# Nanobody variants against a Streptomyces HEAT repeat domain-containing protein

Target, the HEAT repeat domain-containing protein: MSSDDYASLSCEELRKILILADHEQDAGTVQIILRILANRHQPVKQALVDWAQQDPATSKSIAVVVNEALKGPVNCH

Starting nanobody, numbered sequentially along the chain: QVQLQESGGGLVQPGGSLRLSCTASESILIFSSIGWYRQISGKERELVARISILSGSTDYSDSVKGRFTITRDNTKNTVYLQMNSLKRGDTAVYYCNARLLLDGEYRDIWGQGTQVTVSS

The predicted pose of the binder on its target:
């Protein structure tokens, strides 16, 4: 699957795919979805920057971090 | 709610072909897998063909291998079952099934079914 396959999808569809890909340990798909969401939605981009600076031993999973960022006051389209 | 709509069933002679379509109300990329099951009258529903969406891997029952082909078209949110060399024993109601991860658990979504009748 290429990023073009996902680029036209809504943020809600991308969120569902991210959670599924993370659950199934499909790191390639996770990376594609994260890039699209971060480019489209600044709160996700910022959340990923913050997440990358955390201690891996104590940090939340990437899917949780992105899901929380999507629930914020700014809507993702 | 995600919905699945089957089409393409009908009456066909032995040796004929049909193509079934299953169209989802959302992108099929959200599913773990989509497949076709059939229920032959008086029997339990059985797997016919399934495609794992992320990997693209396919799985077929032995009774249809070499005759049926499952494919997908992500731009149309549709999965197809091409059914060639049909036999009277293929007569059944064919159901589309999608497997969706919801709240940490896999759930099955079923279409309404489409009748395939192989008869001369």
């Amino acid at each position: 699957m290429s990023s073009d396959d996902y680029a036209s999808l809504s943020c809600e569809e991308l969120r569902k795919i991210l959670i599924l890909a993370d659950h199934e340990q499909d790191a390639g798909t996770v990376q594609i979805i994260l890039r699209i969401l971060a480019n489209r939605h600044q709160p996700v981009k910022q959340a990923l920057v913050d997440w990358a600076q955390q201690d891996p031993a104590t940090s939340k999973s990437i899917a949780v971090v992105v899901n929380e960022a999507l629930k914020g006051p700014v809507n993702c389209h | 709610q995600v919905q699945l709509q089957e089409s393409g069933g009908g009456l066909v002679q032995p040796g004929g072909s049909l193509r079934l379509s299953c169209t989802a109300s959302e992108s099929i990329l959200i599913f773990s897998s989509i497949g076709w099951y059939r229920q032959i009258s008086g029997k339990e529903r059985e797997l016919v063909a399934r495609i794992s969406i992320l990997s693209g891997s396919t799985d077929y029952s032995d009774s249809v291998k070499g005759r049926f082909t499952i494919t997908r078209d992500n731009t149309k949110n549709t999965v197809y079952l091409q059914m060639n060399s049909l036999k009277r024993g293929d007569t059944a109601v064919y159901y589309c099934n999608a497997r969706l991860l919801l709240d940490g658990e896999y759930r099955d979504i079923w279409g309404q079914g489409t009748q395939v009748t192989v008869s001369s």

All structures and binding effects here are model predictions, and experiments might show otherwise.

## S27G + Y106H

When introduced into the starting nanobody, S27G + Y106H greatly impaired predicted binding. In CDR1, the S27 backbone had hydrogen-bonded to target E13, while Y106 in CDR3 had packed against target H23 and hydrogen-bonded to E24. The variant had no reliable pose. Glycine may have loosened the loop, and histidine may have been too short to replace tyrosine.

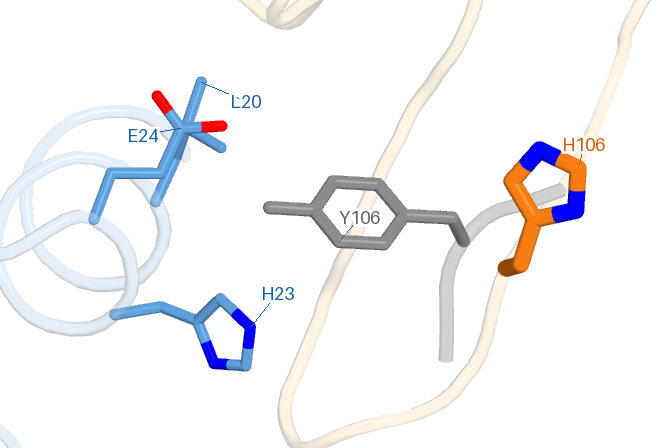
Y106H overlaid on the earlier pose near target L20, H23 and E24, with the old side chain gray, the new one orange and target residues blue. Only one of the repeated predictions is pictured each time, with dashes for its possible hydrogen bonds; the text counts only contacts that most of the models share.

## L29F + I53M

The computed result for L29F + I53M pointed to a loss in affinity. L29 in CDR1 had rested against target M1, D5 and Y6, whereas I53 in CDR2 had no consistent contact. No dependable pose emerged. Phenylalanine may have fitted the leucine site poorly, although methionine could also have contributed.

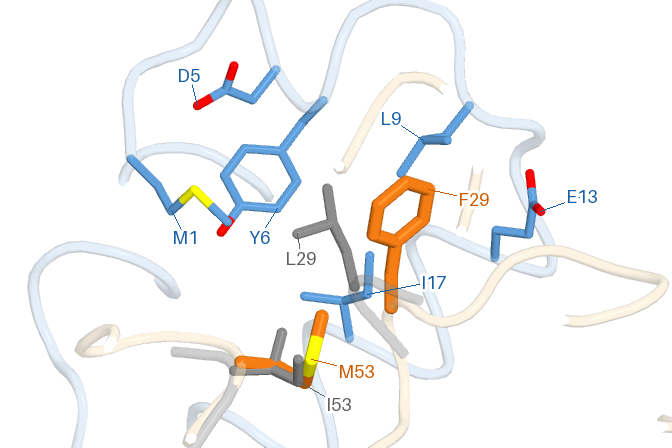
L29F + I53M overlaid on the earlier pose near target M1, D5 and Y6.

## L29Y + L54V

In silico, the affinity of the L29Y + L54V variant fell far below that of the starting design, and its placement was uncertain. Another aromatic ring may have crowded the site at target M1 and Y6. In CDR2, the shorter valine may also have lost the packing of L54 against target L20 and A21.

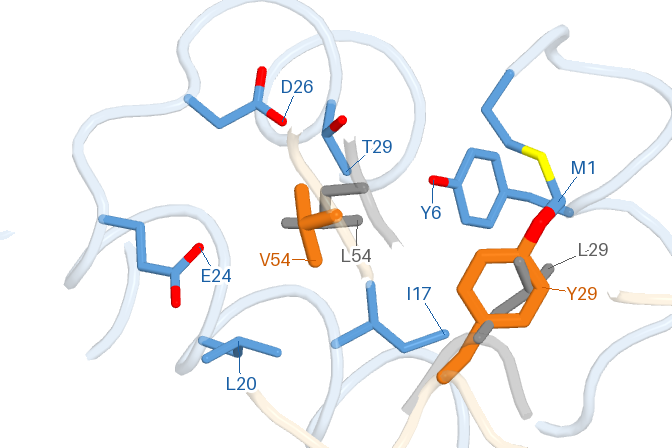
L29Y + L54V with target M1, Y6, L20 and E24.

## S27Y + S32H

Under S27Y + S32H, predicted binding was much worse. These CDR1 serines had hydrogen-bonded to the target, S27 to E13 through its backbone and S32 to E24. The complex could not be modelled with confidence, possibly because one or both rings needed more room than close-lying serines had occupied.

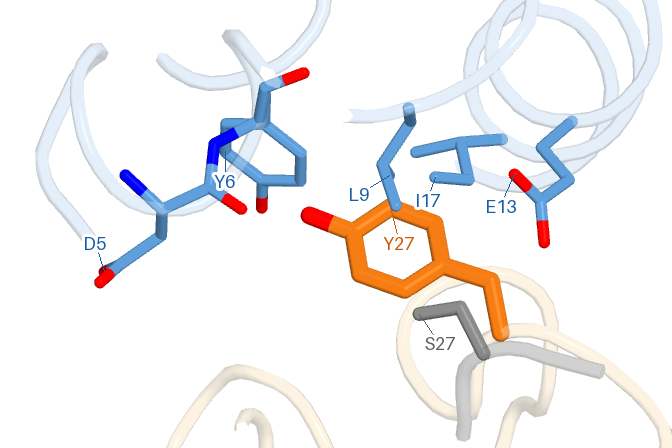
S27Y overlaid on the earlier pose near target Y6, L9 and E13.

## E26K + L101N

The nanobody carrying E26K + L101N substantially underperformed the starting design in predicted binding, with no settled pose. E26 in CDR1 had formed a salt bridge with target K16, despite lying near the like-charged E13, and lysine could not reproduce that pairing. L101 in CDR3 had packed against target I19, L20 and H23, a largely nonpolar patch that probably suited asparagine poorly.

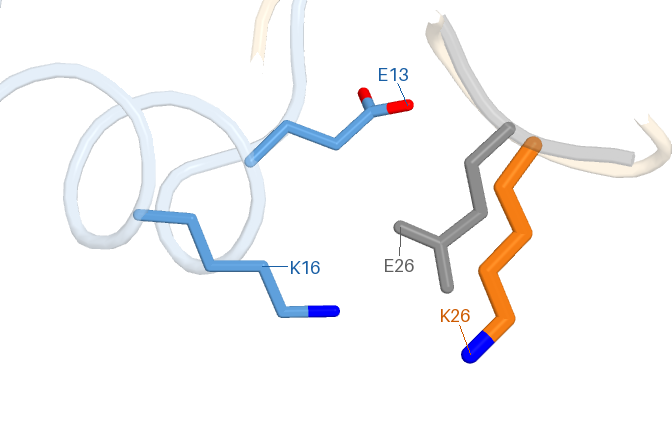
E26K overlaid on the earlier pose beside target E13 and K16.

## S52E + L54R

Incorporating S52E + L54R in CDR2 was predicted to boost affinity greatly. L54 had packed against target L20 and A21. R54 contacted target A21 and T29 and formed salt bridges with E24 and D26, while binder position 52 made no consistent contact before or after. A long, positive side chain meeting two acids was the likeliest explanation, although neither change was tested alone. This variant became the best design so far.

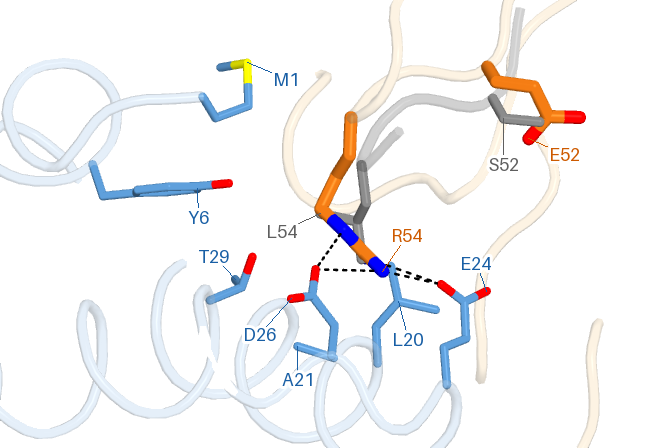
S52E + L54R with target A21, E24, D26 and T29.

## L102R

When introduced into the best design so far, L102R severely impaired predicted binding and left the pose unresolved. L102 in CDR3 had made no consistent contact with the target, so lost contacts did not explain the result.

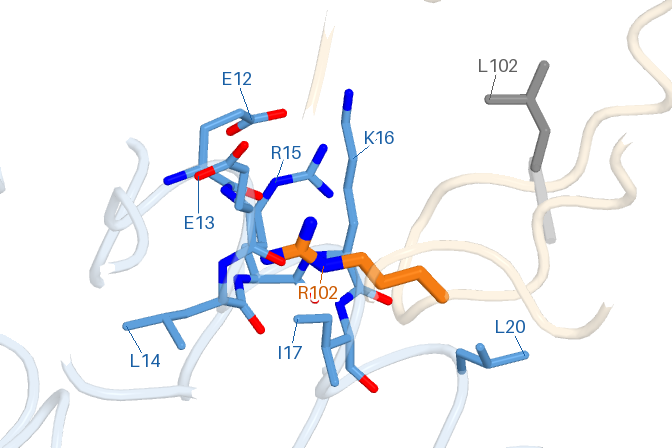
L102R overlaid on the earlier pose near target E13, R15 and K16.

## Y106H

For Y106H alone, the prediction indicated a large loss in affinity. Y106 had packed against target H23 and hydrogen-bonded to E24. H106 only grazed H23, the hydrogen bond disappeared, and the nanobody shifted on the target. This suggested that the site needed the longer reach of the tyrosine ring and its hydroxyl.

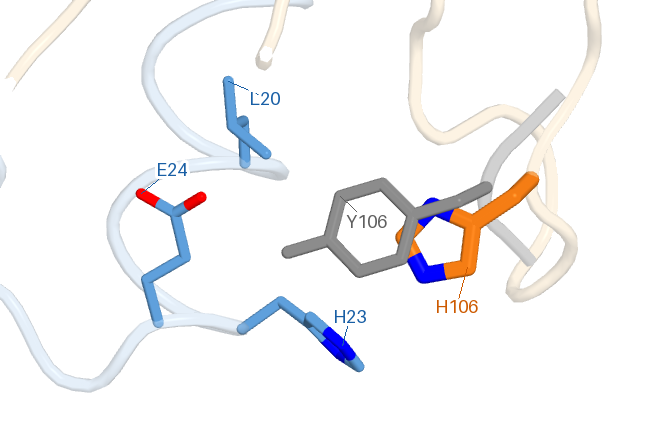
Y106H with target L20, H23 and E24.

## I30E

In silico, the affinity of the I30E variant declined sharply relative to the best design so far, with no reliable pose. I30 in CDR1 had packed against target E13, K16 and I17. Glutamate probably gave up nonpolar packing and placed a negative charge beside E13, costs that the nearby K16 apparently did not offset.

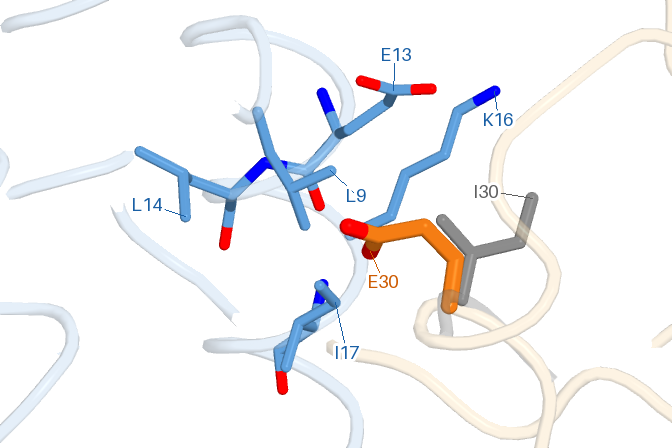
I30E overlaid on the earlier pose near target E13, K16 and I17.

## L29I + I30L

Under L29I + I30L, modelled binding was far worse and the pose was uncertain. L29 had contacted target M1 and Y6, and I30 had contacted target E13, K16 and I17. The exchange preserved size and hydrophobicity but moved the side-chain branch points, implying that shape mattered at one or both positions.

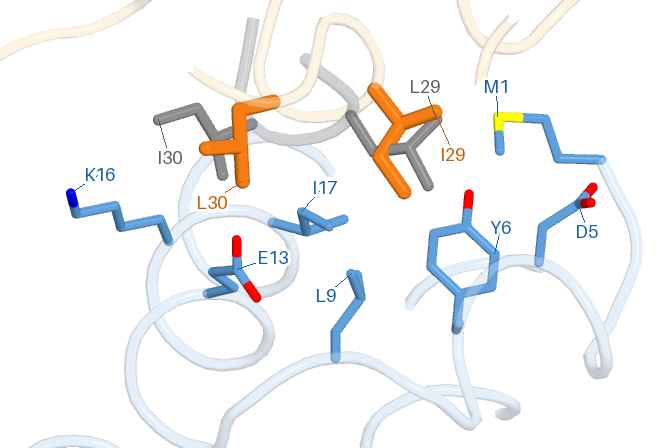
L29I + I30L with target M1, Y6, E13, K16 and I17.

## F31Y

The nanobody carrying F31Y outperformed the best design so far in predicted binding. This CDR1 change added a hydroxyl to the ring, but both residues only brushed target L20, so the contacts did not account for the gain. F31Y was carried forward with S52E + L54R.

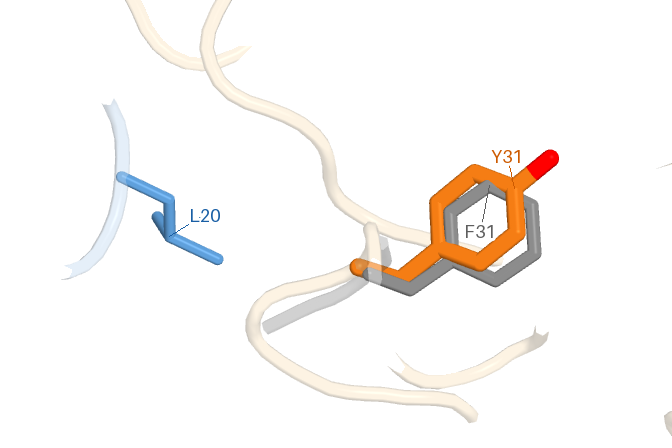
F31Y beside target L20.

## S32G + L101P

Incorporating S32G + L101P was predicted to reduce affinity steeply, and no dependable pose was found. S32 by then packed against target L20, and L101 covered target I19, L20 and H23. Both replacements removed side-chain surface from this shared patch. The flexibility of glycine or the rigidity of proline may also have disturbed the loops.

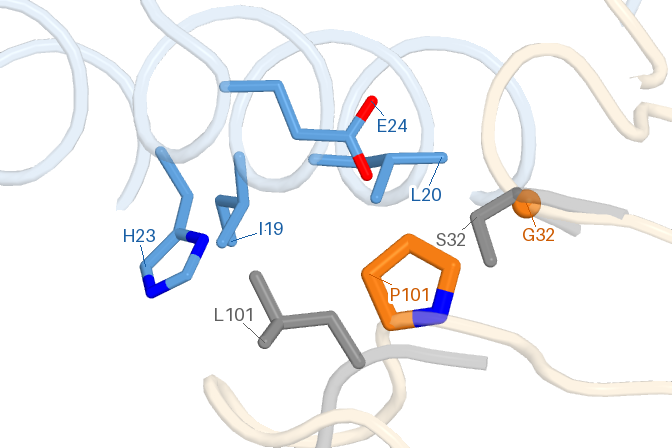
S32G + L101P overlaid on the earlier pose near target I19, L20, H23 and E24.

## I30Y + Y106K

When introduced together, I30Y + Y106K strongly impaired predicted binding, leaving no well-defined pose. Tyrosine may have been too bulky for the I30 site among target E13, K16 and I17. Lysine could in principle have paired with target E24, but it lacked the ring with which Y106 had packed against H23 and E24.

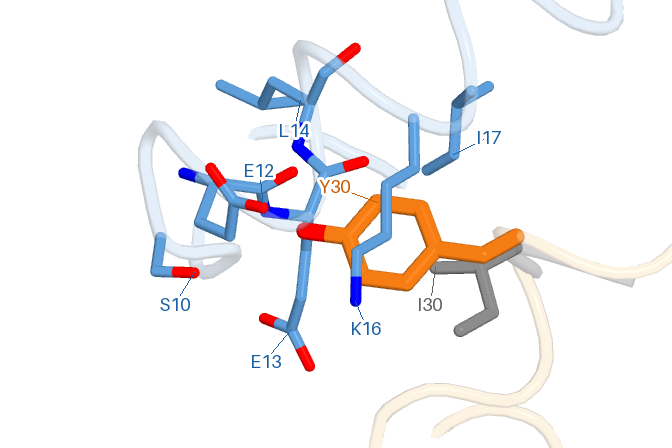
I30Y overlaid on the earlier pose near target E13, K16 and I17.

## E26L + Y106Q

The computed result for E26L + Y106Q pointed to a large loss in affinity, and the nanobody could not be placed reliably. Leucine removed the charge that had paired with target K16. Glutamine could still donate a hydrogen bond, but probably could not reproduce the combined packing and hydrogen bonding of Y106 at target H23 and E24.

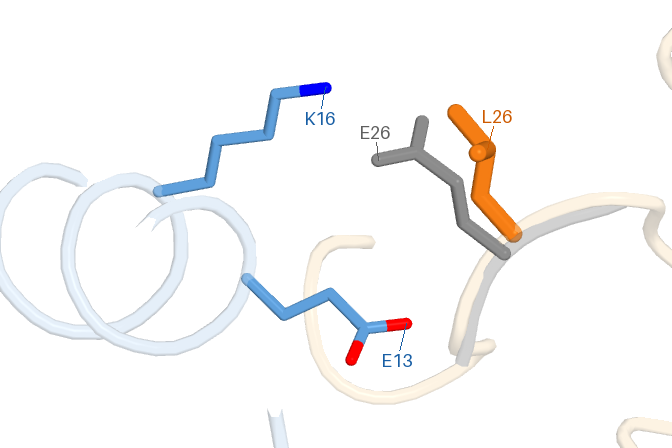
E26L overlaid on the earlier pose beside target E13 and K16.

## L100Q + L102R

In silico, the affinity of the L100Q + L102R variant improved over the best design so far. Neither CDR3 leucine had made a consistent contact. Q100 lightly touched target K16 and R102 made no lasting contact, which explained little of the gain. Because L102R alone had been strongly unfavorable, its effect apparently depended on context, here L100Q, the intervening F31Y or both. The two changes were retained.

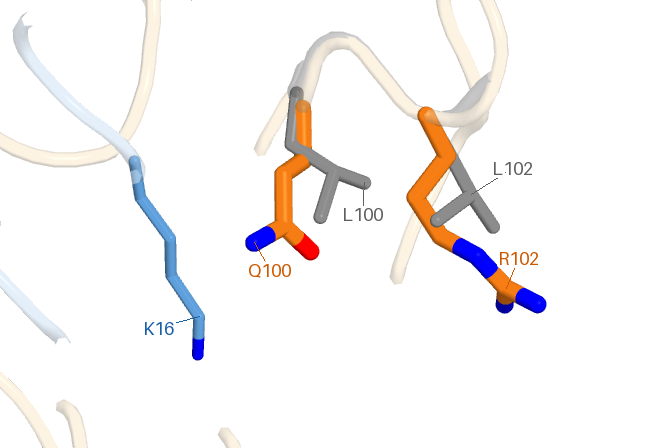
L100Q + L102R with target K16.

## Y31E + S32Y

Under Y31E + S32Y, predicted binding was much worse, without a trustworthy pose. Y31 had lain at the edge of target L20, and S32 had packed against it. Glutamate replaced a ring with a charge near this nonpolar residue, and tyrosine may have overfilled the space that serine had occupied.

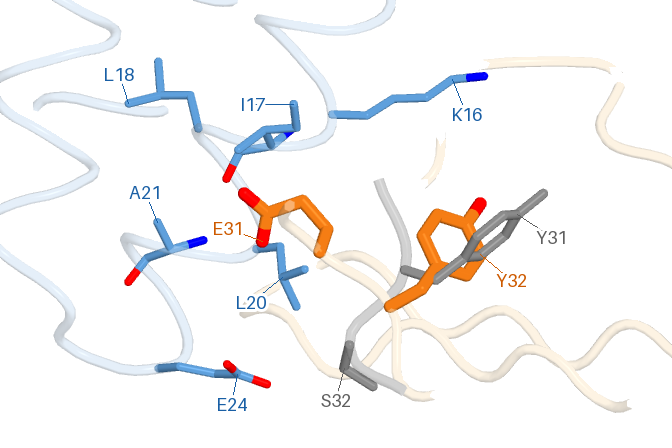
Y31E + S32Y overlaid on the earlier pose near target I17, L20, A21 and E24.

## E26H + Y31N

The nanobody carrying E26H + Y31N fell far short of the best design so far in predicted binding, and its pose was unresolved. Histidine could not maintain the salt bridge from E26 to target K16. Y31 had only marginal contact with target L20, so any cost of losing its ring may have been indirect, perhaps through the shape of CDR1.

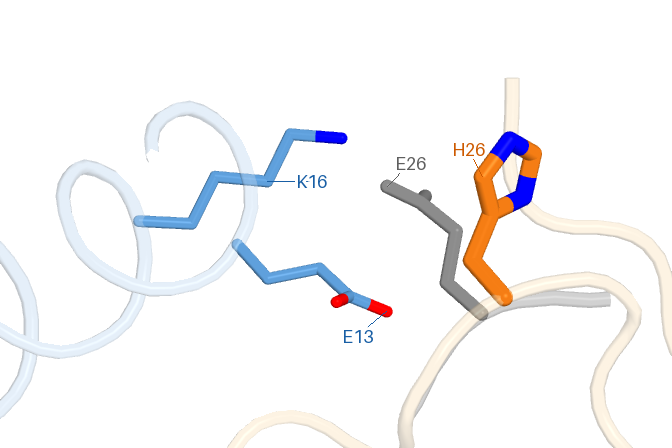
E26H overlaid on the earlier pose beside target E13 and K16.

## R54P + L101I

Incorporating R54P + L101I was predicted to reduce affinity greatly. R54 had packed against target A21 and D26 and formed salt bridges with E24 and D26, whereas P54 had no consistent contact. The nanobody adopted a different pose, in which I101 lay against target W51 and A52 instead of I19, L20 and H23. Losing the salt bridges plausibly destabilized the original arrangement, although the altered branching at binder position 101 may have contributed.

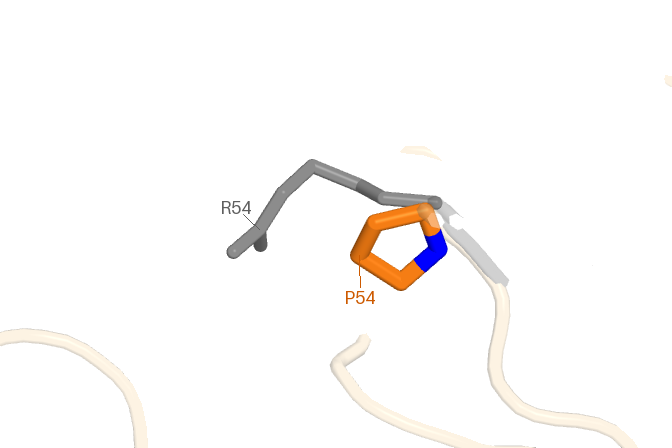
R54P, with the earlier nanobody overlaid on the new pose and no target residue close enough to be drawn.

## Final design

The best design overall carried F31Y + S52E + L54R + L100Q + L102R. It had a confidently modelled interface and was predicted to bind far better than the starting nanobody.

Final sequence: QVQLQESGGGLVQPGGSLRLSCTASESILIYSSIGWYRQISGKERELVARIEIRSGSTDYSDSVKGRFTITRDNTKNTVYLQMNSLKRGDTAVYYCNARQLRDGEYRDIWGQGTQVTVSS

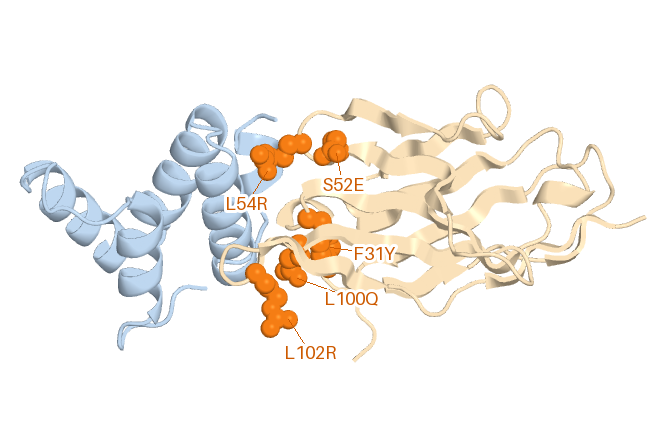
The final complex, with the target pale blue, the nanobody pale orange and the side chains that differ from the start as orange spheres.

## What the predictions favor against this target

The predictions favored a binder that covers the helical target face from E13 to E24 with closely fitted side chains and has complementary charges at its edges. In CDR1, this meant an acid at position 26 for target K16, leucine at 29 for target M1, Y6 and I17, and isoleucine at 30 for target E13, K16 and I17. Small serines suited positions 27 and 32, the first touching target L9 and hydrogen-bonding to E13 through its backbone, the second resting on target L20.

In CDR2, arginine at 54, introduced together with S52E, paired with target E24 and D26. In CDR3, leucine at 101 covered target I19, L20 and H23, and tyrosine at 106 packed against target L20 and H23 while hydrogen-bonding to E24. At the margins, the predictions favored tyrosine at binder position 31 and Q100 with R102, for reasons the contacts did not reveal.

The clearest changes to avoid were an acid at binder position 30 and histidine at 106, along with L102R in the absence of F31Y and L100Q. Paired changes also argued, less directly, against losing the charges at binder positions 26 and 54, placing rings or glycine at 27 and 32, and altering the shape of the aliphatic side chains at 29, 30 and 101.